# Nanobody replacements against a Bacteroidota ATPase

The target is an ATPase from Bacteroidota, possibly a single domain of it. The site combines loops with parts of helices and strands, and is rich in charged side chains.

Target sequence: MKKYILSLLTVVALTLNSTAQSKITETSIEVDGLCGMCKQRIENAAYLPGVKKVNWDKETHQLDLVFRNDKVSKKDIIASINTAGHDVKGAIASDEQYANIHGCCRYRDEGLRANNGLGDALCNKEKK

Starting nanobody: EVQLVESGGGLVQPGGSLRLSCAASGFPLSGEAMYWVRQAPGKGLEWVSEIIGAIAKTKYPQSVRGRFTISRDNAKNTLYLQMNSLRPEDTAVYYCAKLDPESLNRNIPDALDVRGQGTLVTVSS

Co-folded model of the target and the binder:
Amino acid sequence: MKKYILSLLTVVALTLNSTAQSKITETSIEVDGLCGMCKQRIENAAYLPGVKKVNWDKETHQLDLVFRNDKVSKKDIIASINTAGHDVKGAIASDEQYANIHGCCRYRDEGLRANNGLGDALCNKEKK
Amino acid sequence: EVQLVESGGGLVQPGGSLRLSCAASGFPLSGEAMYWVRQAPGKGLEWVSEIIGAIAKTKYPQSVRGRFTISRDNAKNTLYLQMNSLRPEDTAVYYCAKLDPESLNRNIPDALDVRGQGTLVTVSS
């Protein structure tokens, strides 16, 4: 009786722990962009219902994500970023989506990519 | 159907050169993060080159930097690996693969969608 009760509790505890552990996903994805305006656009697009943390770093191009995987998927987040005009590593925005971003944010342009500080300066002029 | 077909492998002497090809069908290469990976006998997969998306940005691990060059021809939907100054340590089956952007695995070999049979490169006297 006591040995079976202890065994039953162990099985139940392991089962509950397994199902509870898989609801939060922490990951990082590479998203192209140049400037603070890109940061705002990327983070706004990624912040879907169920997302808990977004942080895009313009130096590393890494978007840190924490999300409820039972409410939103990585695929949905990537698709939203693409719709906002930003390429994700392995899943690019269409040419039409990309063409809608501000000229200063044109991260596919080799000249703009080569001039890290220039993107912020150009984007400040275009805010007007 | 997504297909990746590797070719161009063979027997080559140390110091020699070889060009691998990967014919892709079912998706355009220009939108993808594409890789060459290799598996030496008794070893796991090791990435040896990367070419990313619309801007065709390339990266290489230190073990092959300066010797290997990844490229693609978007009109032919074909990926290439030019291998120069080959060494016996480069002996492996070589695969082309695309990144699975939905993968939660951050490690490059584990996040790849490897589909082809590969092409054997043997570097030996």

Computation, not measurement, supplies every structure and decides whether binding is expected to rise, fall or hold. Numbering is sequential along each chain, not by an antibody scheme.

Initially, nanobody Tyr35, Glu50, Ile52 and Leu99 surround target Lys89. Among the binding loops, CDR2 reaches target Arg108 and Arg113, while CDR3 meets target Lys74 and Lys75. Each nanobody mutant is compared with the parent sequence, the best design so far, and only improvements carry forward.

## p.Gly31Tyr

What does tyrosine do in place of CDR1 Gly31? The mutant ranks far worse. Glycine only grazes target Gly90, Ala91 and Ile92, and with tyrosine no reliable complex emerges.

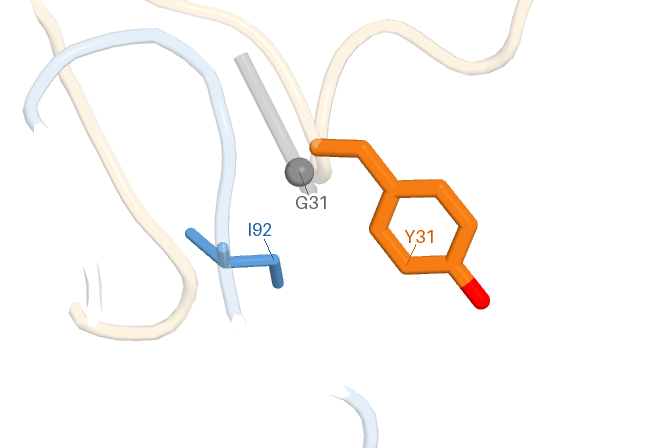
p.Gly31Tyr beside target Ile92, with old side chains gray, new ones orange and target residues blue. Each close-up shows one of several predicted models, with close polar atoms joined by dashes; the discussion ignores those that don't recur across predictions.

## p.Gly31Phe

And phenylalanine at the same position? It is predicted to be neutral. The ring rests against target Ile92 without apparent benefit, so glycine stays. Since a ring fits, tyrosine's difficulty may lie in its hydroxyl.

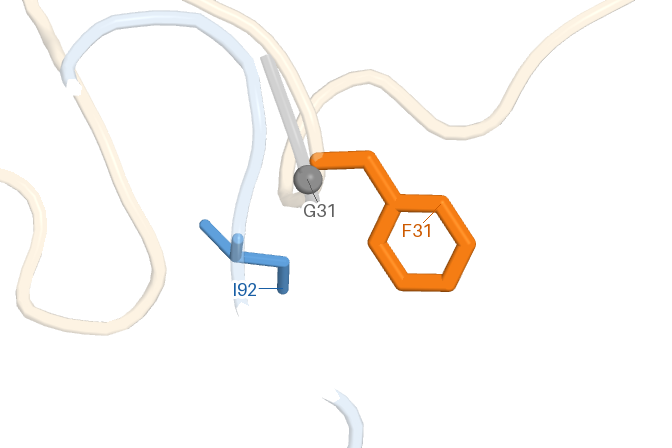
p.Gly31Phe beside target Ile92.

## p.Ala54Tyr and p.Ser103Arg

How does tyrosine at CDR2 position 54 fare with arginine at CDR3 position 103? The pair is predicted to be very damaging. Ala54 lies against target Arg108, and Ser103 hydrogen-bonds through its backbone to target Lys74. The mutant cannot be placed confidently, perhaps through crowding or repulsion between positive charges.

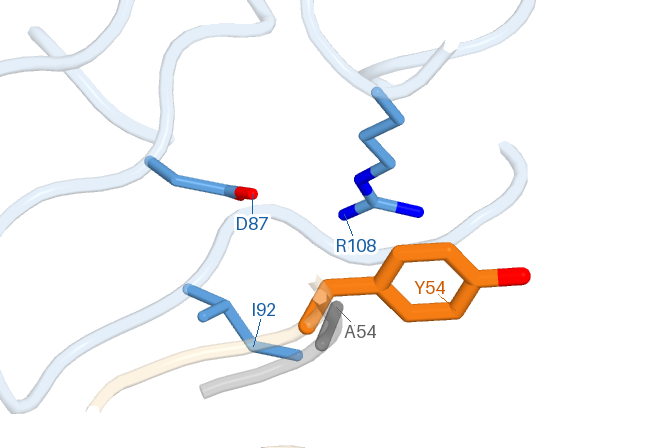
p.Ala54Tyr with target Asp87, Ile92 and Arg108.

## p.Ala33Ser and p.Ile55Thr

What if CDR1 Ala33 becomes serine and CDR2 Ile55 threonine? The modelled interaction gets much weaker. Ala33 brushes target Lys89 and Gly90, while Ile55 leans on target Arg108 and Arg113. The mutant's position is uncertain; hydroxyls may suit the hydrocarbon stems of lysine and arginine poorly.

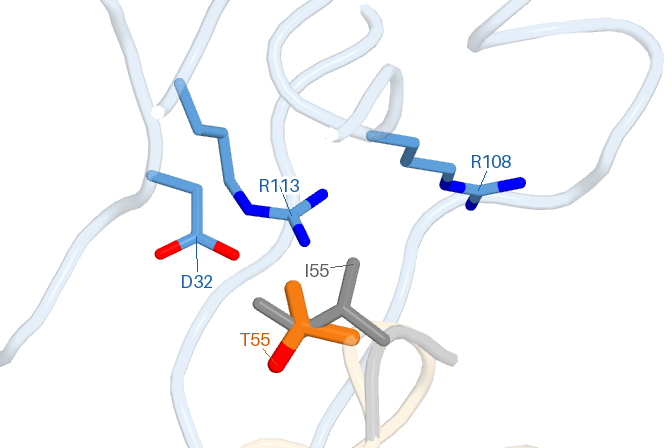
p.Ile55Thr overlaid on the parent's pose, with target Asp32, Arg108 and Arg113.

## p.Gly31Phe and p.Ala33Thr

How does Phe31 behave alongside Thr33 in CDR1? This is a far poorer predicted binder. Light contacts around target Gly90 give way to an unreliable model. Phe31 alone is tolerated, which implicates the branched threonine or the combination.

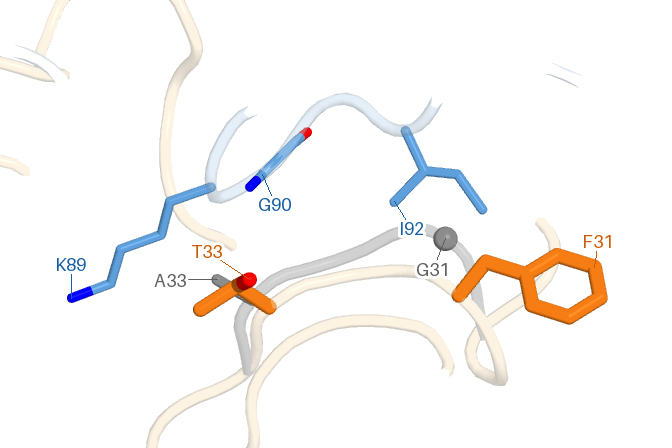
p.Gly31Phe and p.Ala33Thr overlaid on the parent's pose, with target Lys89, Gly90 and Ile92.

## p.Glu50Tyr and p.Ser103Gln

What follows from tyrosine at CDR2 position 50 and glutamine at 103? The mutant ranks far worse. No convincing complex forms. Uncharged tyrosine cannot reproduce Glu50's salt bridge to target Lys89, a plausible cause, though replacing Ser103 beside target Lys74 may also contribute.

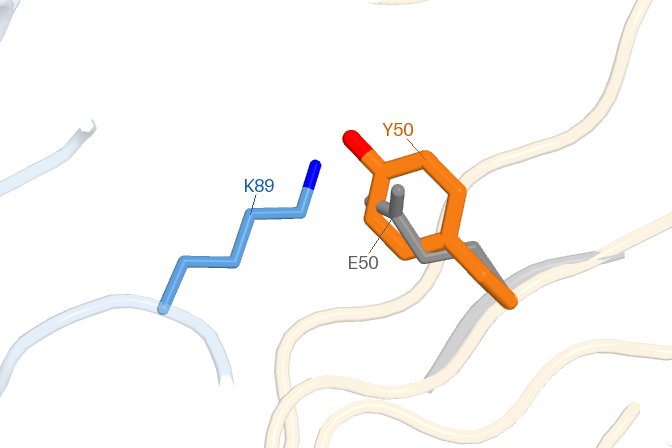
p.Glu50Tyr overlaid on the parent's pose, with target Lys89.

## p.Glu32Tyr and p.Arg106Gln

What if CDR1 Glu32 becomes tyrosine and CDR3 Arg106 glutamine? Together they are predicted to be strongly deleterious. Glu32 skims target Gly90, and Arg106 lies along target Thr27 and Ser28. The mutant has no dependable placement, which these modest contacts do not readily explain.

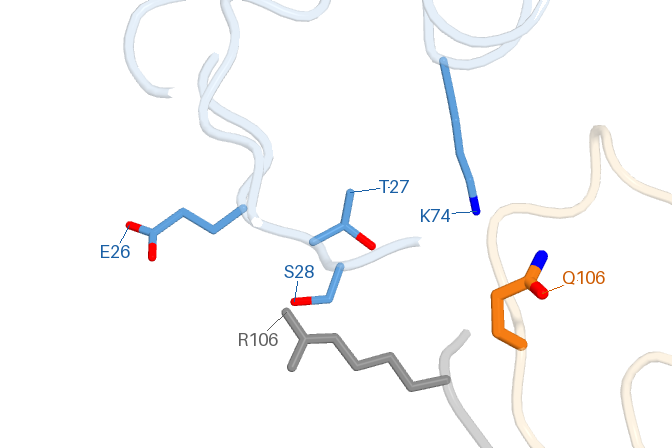
p.Arg106Gln with target Glu26, Thr27, Ser28 and Lys74.

## p.Ser103Trp and p.Leu104Asp

How does CDR3 respond to tryptophan at 103 and aspartate at 104? The modelled interaction weakens sharply. The parent's backbone bond to target Lys74 and leucine contact with target Thr25 have no trustworthy counterparts in the mutant. Added bulk and charge may disturb the loop.

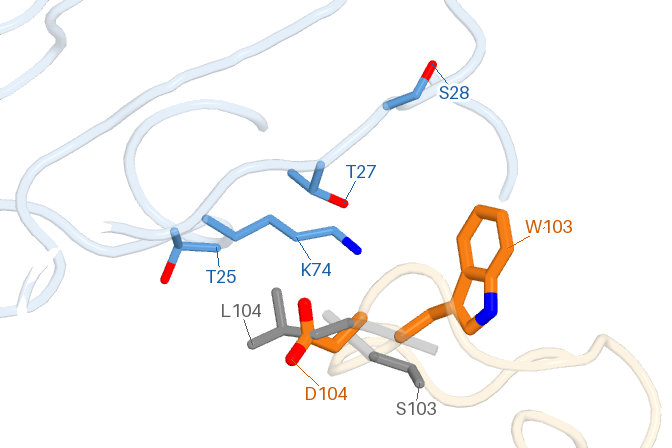
p.Ser103Trp and p.Leu104Asp with target Thr25, Thr27, Ser28 and Lys74.

## p.Glu102Tyr

What does exchanging CDR3 Glu102 for tyrosine do? It gives a far better predicted binder. Glutamate lies against target Lys75 without a salt bridge; tyrosine keeps that contact and adds target Ile78. Its ring probably suits the nonpolar surface offered by the lysine stem and isoleucine on this helix. Nanobody Leu104 also trades target Thr25 for Lys74. Tyr102 joins the parent sequence.

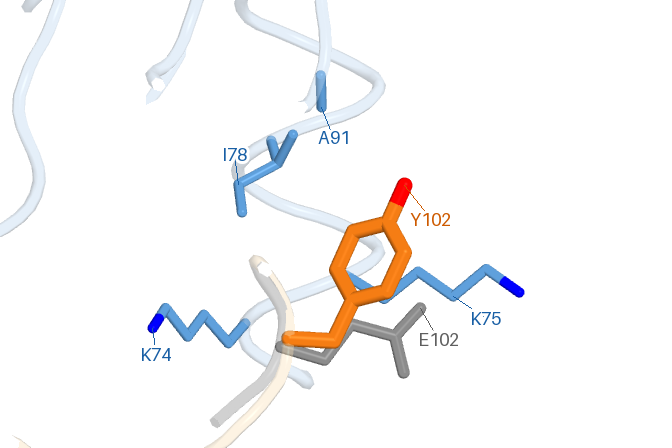
p.Glu102Tyr with target Lys74, Lys75, Ile78 and Ala91.

## p.Ala33His and p.Pro101Asp

What about histidine at 33 with aspartate at CDR3 position 101? The mutant ranks far worse. Pro101 fits against target Gly90 and Ala91, its backbone hydrogen-bonding to target Lys74. The new complex is uncertain: losing proline may loosen the loop, or histidine may crowd target Lys89, which alanine only brushes.

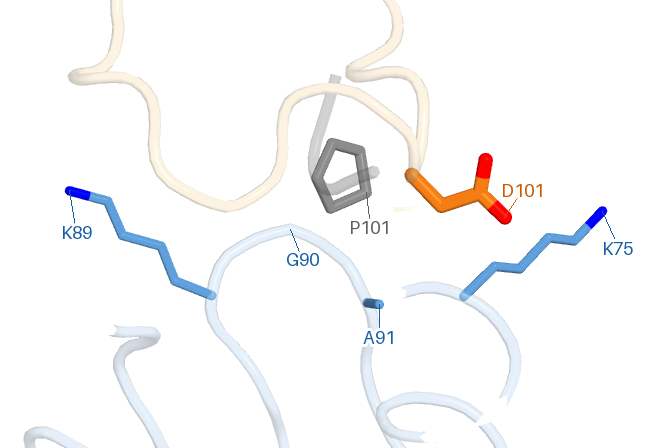
p.Pro101Asp with target Lys75, Lys89, Gly90 and Ala91.

## p.Gly53Phe and p.Arg106Lys

How do phenylalanine at CDR2 position 53 and lysine at 106 fare? They are predicted to be advantageous. Where glycine scarcely reaches target Ile92, the ring spreads across target Glu30, Asp32, Asp87, Val88 and Lys89.

The parent's Arg106 hydrogen-bonds to the backbone of target Glu26, which lysine merely grazes, and nanobody Lys57 loses its salt bridge to target Asp32. The added packing plausibly outweighs these losses, although neither replacement is tested alone. Both carry forward.

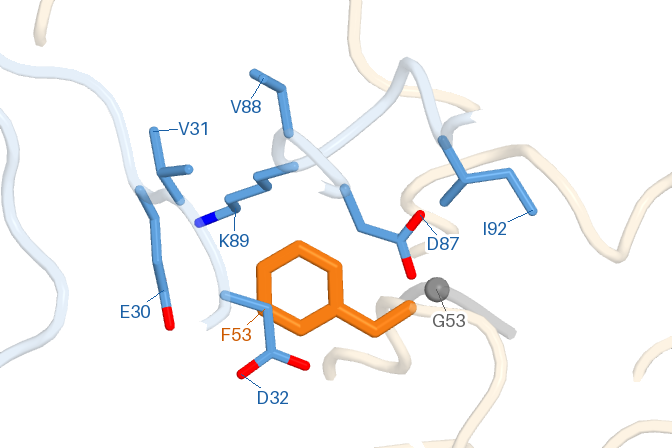
p.Gly53Phe with target Glu30, Asp32, Asp87, Val88 and Lys89.

## p.Ser103Tyr

What happens when Ser103 alone becomes tyrosine? The replacement is predicted to be very damaging. The backbone bond to target Lys74 disappears, tyrosine finds no lasting partner, and the nanobody sits differently. Even a backbone contact may depend on a side chain small enough to fit.

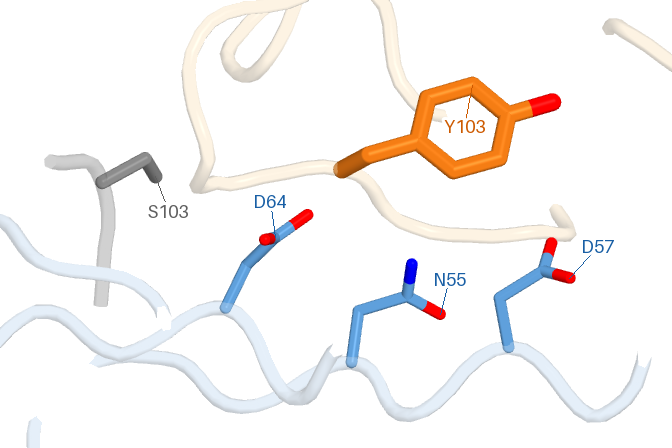
p.Ser103Tyr in an overlay of both nanobodies, with target Asn55, Asp57 and Asp64.

## p.Phe53Gly and p.Lys57Arg

What if CDR2 takes glycine at 53 and arginine at 57? The mutant ranks worse. Arginine keeps lysine's salt bridge to target Glu30 and adds one to Asp32, but the ring's broad packing shrinks to a faint touch on target Ile92. The extra charge pair apparently cannot compensate.

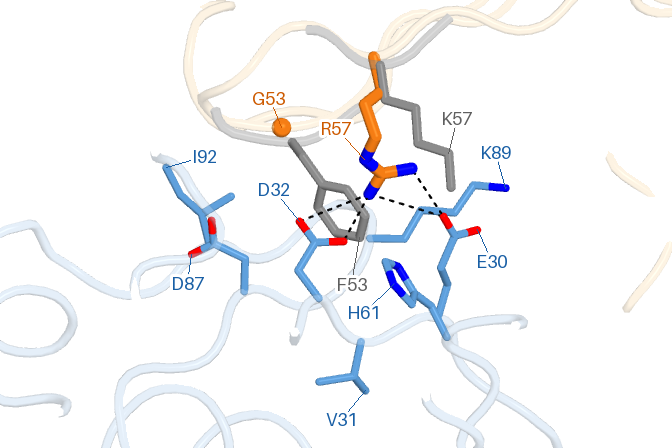
p.Phe53Gly and p.Lys57Arg with target Glu30, Asp32, Asp87, Lys89 and Ile92.

## p.Glu50Gln and p.Phe53Ser

How do glutamine at 50 and serine at 53 compare with the parent sequence? The modelled interaction gets much weaker. No credible arrangement emerges. Glutamine lacks the charge for a salt bridge to target Lys89, and serine cannot cover the ring's patch, so both may contribute.

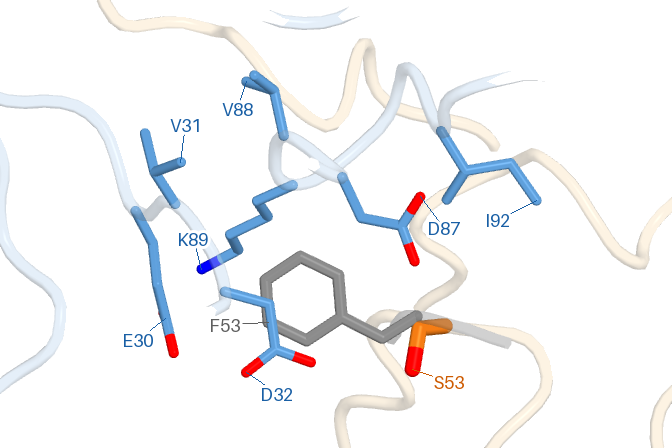
p.Phe53Ser overlaid on the parent's pose, with target Glu30, Asp32, Asp87, Val88 and Lys89.

## p.Phe53Gly and p.Ala54Pro

And glycine at 53 with proline at 54? The pair is predicted to be tolerated, ranking about level. The ring's contacts vanish, but proline keeps alanine's contact with target Arg108 and adds target Ile92, while nanobody Lys57 regains its bridge to target Asp32. These gains may offset the loss. The parent sequence stays.

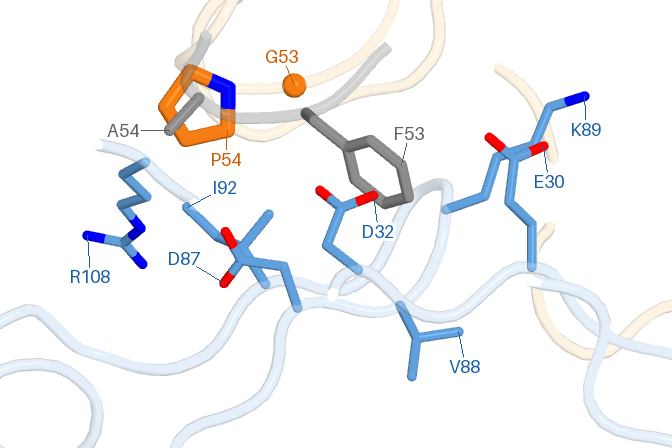
p.Phe53Gly and p.Ala54Pro with target Glu30, Asp32, Lys89, Ile92 and Arg108.

## p.Tyr102Phe and p.Leu104Phe

What does phenylalanine at both 102 and 104 do? It makes a far poorer predicted binder. In the parent, Tyr102 meets target Lys75 and Ile78, and Leu104 meets target Thr25 and Lys74; the mutant's contacts are unresolved. The missing hydroxyl, the bulkier residue at 104, or both could be responsible.

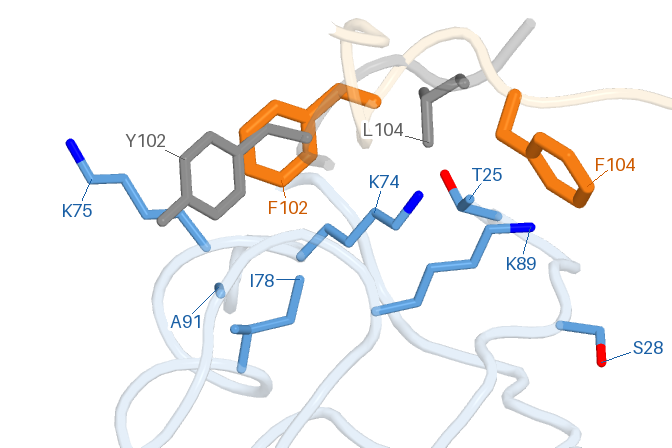
p.Tyr102Phe and p.Leu104Phe overlaid on the parent's pose, with target Thr25, Lys74, Lys75 and Ile78.

## p.Ile52Ser and p.Pro109Leu

What comes of serine at CDR2 position 52 and leucine at CDR3 position 109? They are predicted to be beneficial. Serine, like isoleucine, sits against target Lys89, and neither residue at 109 touches the target consistently. The contacts do not explain the gain. Both enter the parent sequence.

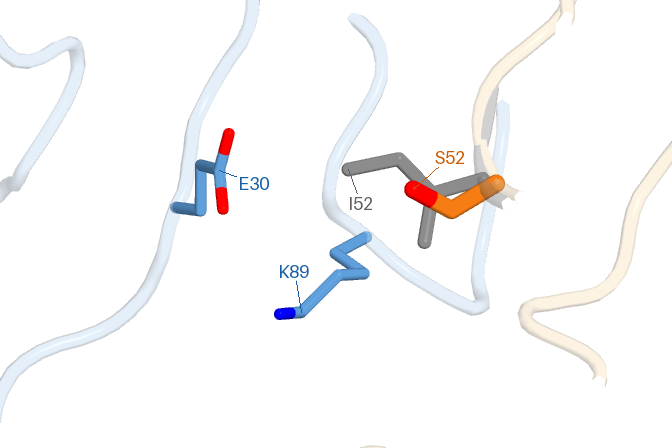
p.Ile52Ser with target Glu30 and Lys89.

## p.Ile55Gln and p.Pro101Gln

How does glutamine fare at both 55 and 101? The mutant ranks far worse. Ile55 normally meets target Arg108 and Arg113, and Pro101 target Lys74, Gly90 and Ala91. No reliable complex remains, perhaps because flexible, polar side chains replace compact, nonpolar ones.

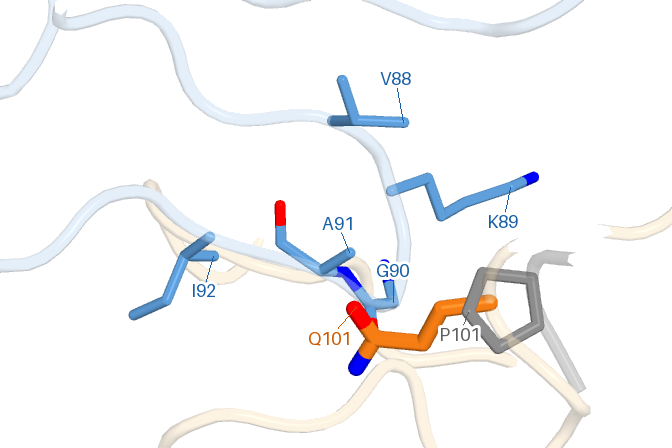
p.Pro101Gln overlaid on the parent's pose, with target Val88 through Ile92.

## The design with p.Ile52Ser, p.Gly53Phe, p.Glu102Tyr, p.Arg106Lys and p.Pro109Leu

The best of the series ranks far better than the start, and its predicted interface is confident.

Final sequence: EVQLVESGGGLVQPGGSLRLSCAASGFPLSGEAMYWVRQAPGKGLEWVSEISFAIAKTKYPQSVRGRFTISRDNAKNTLYLQMNSLRPEDTAVYYCAKLDPYSLNKNILDALDVRGQGTLVTVSS

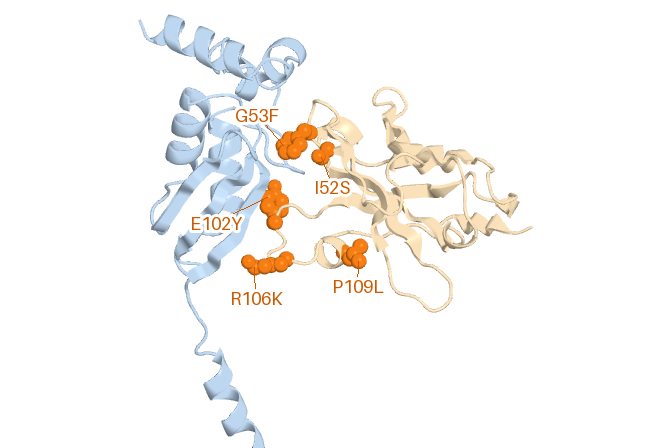
The whole complex, target pale blue and nanobody pale orange, with side chains differing from the start as orange spheres.

## What this target wants

The predictions favor enclosing target Lys89 with a negative charge at nanobody position 50 and packing from Ala33, Ser52, Phe53 and Leu99. Nearby, nanobody Lys57 and Lys59 pair with target Glu30, although Lys59 also lies near the like charge of target Lys89. An aromatic ring suits position 53, with glycine plus Pro54 a comparable alternative, and nonpolar residues at 54 and 55 suit the target's arginines.

In CDR3, the models favor Tyr102 against target Lys75 and Ile78, with Pro101 and a small Ser103 offering backbone hydrogen bonds to target Lys74 and Leu104 resting against it.

They disfavor tyrosine at 31 or 103. Paired replacements also argue, less directly, against removing the charge at 50, enlarging Ala33, or putting polar side chains at 55, 101 and 104.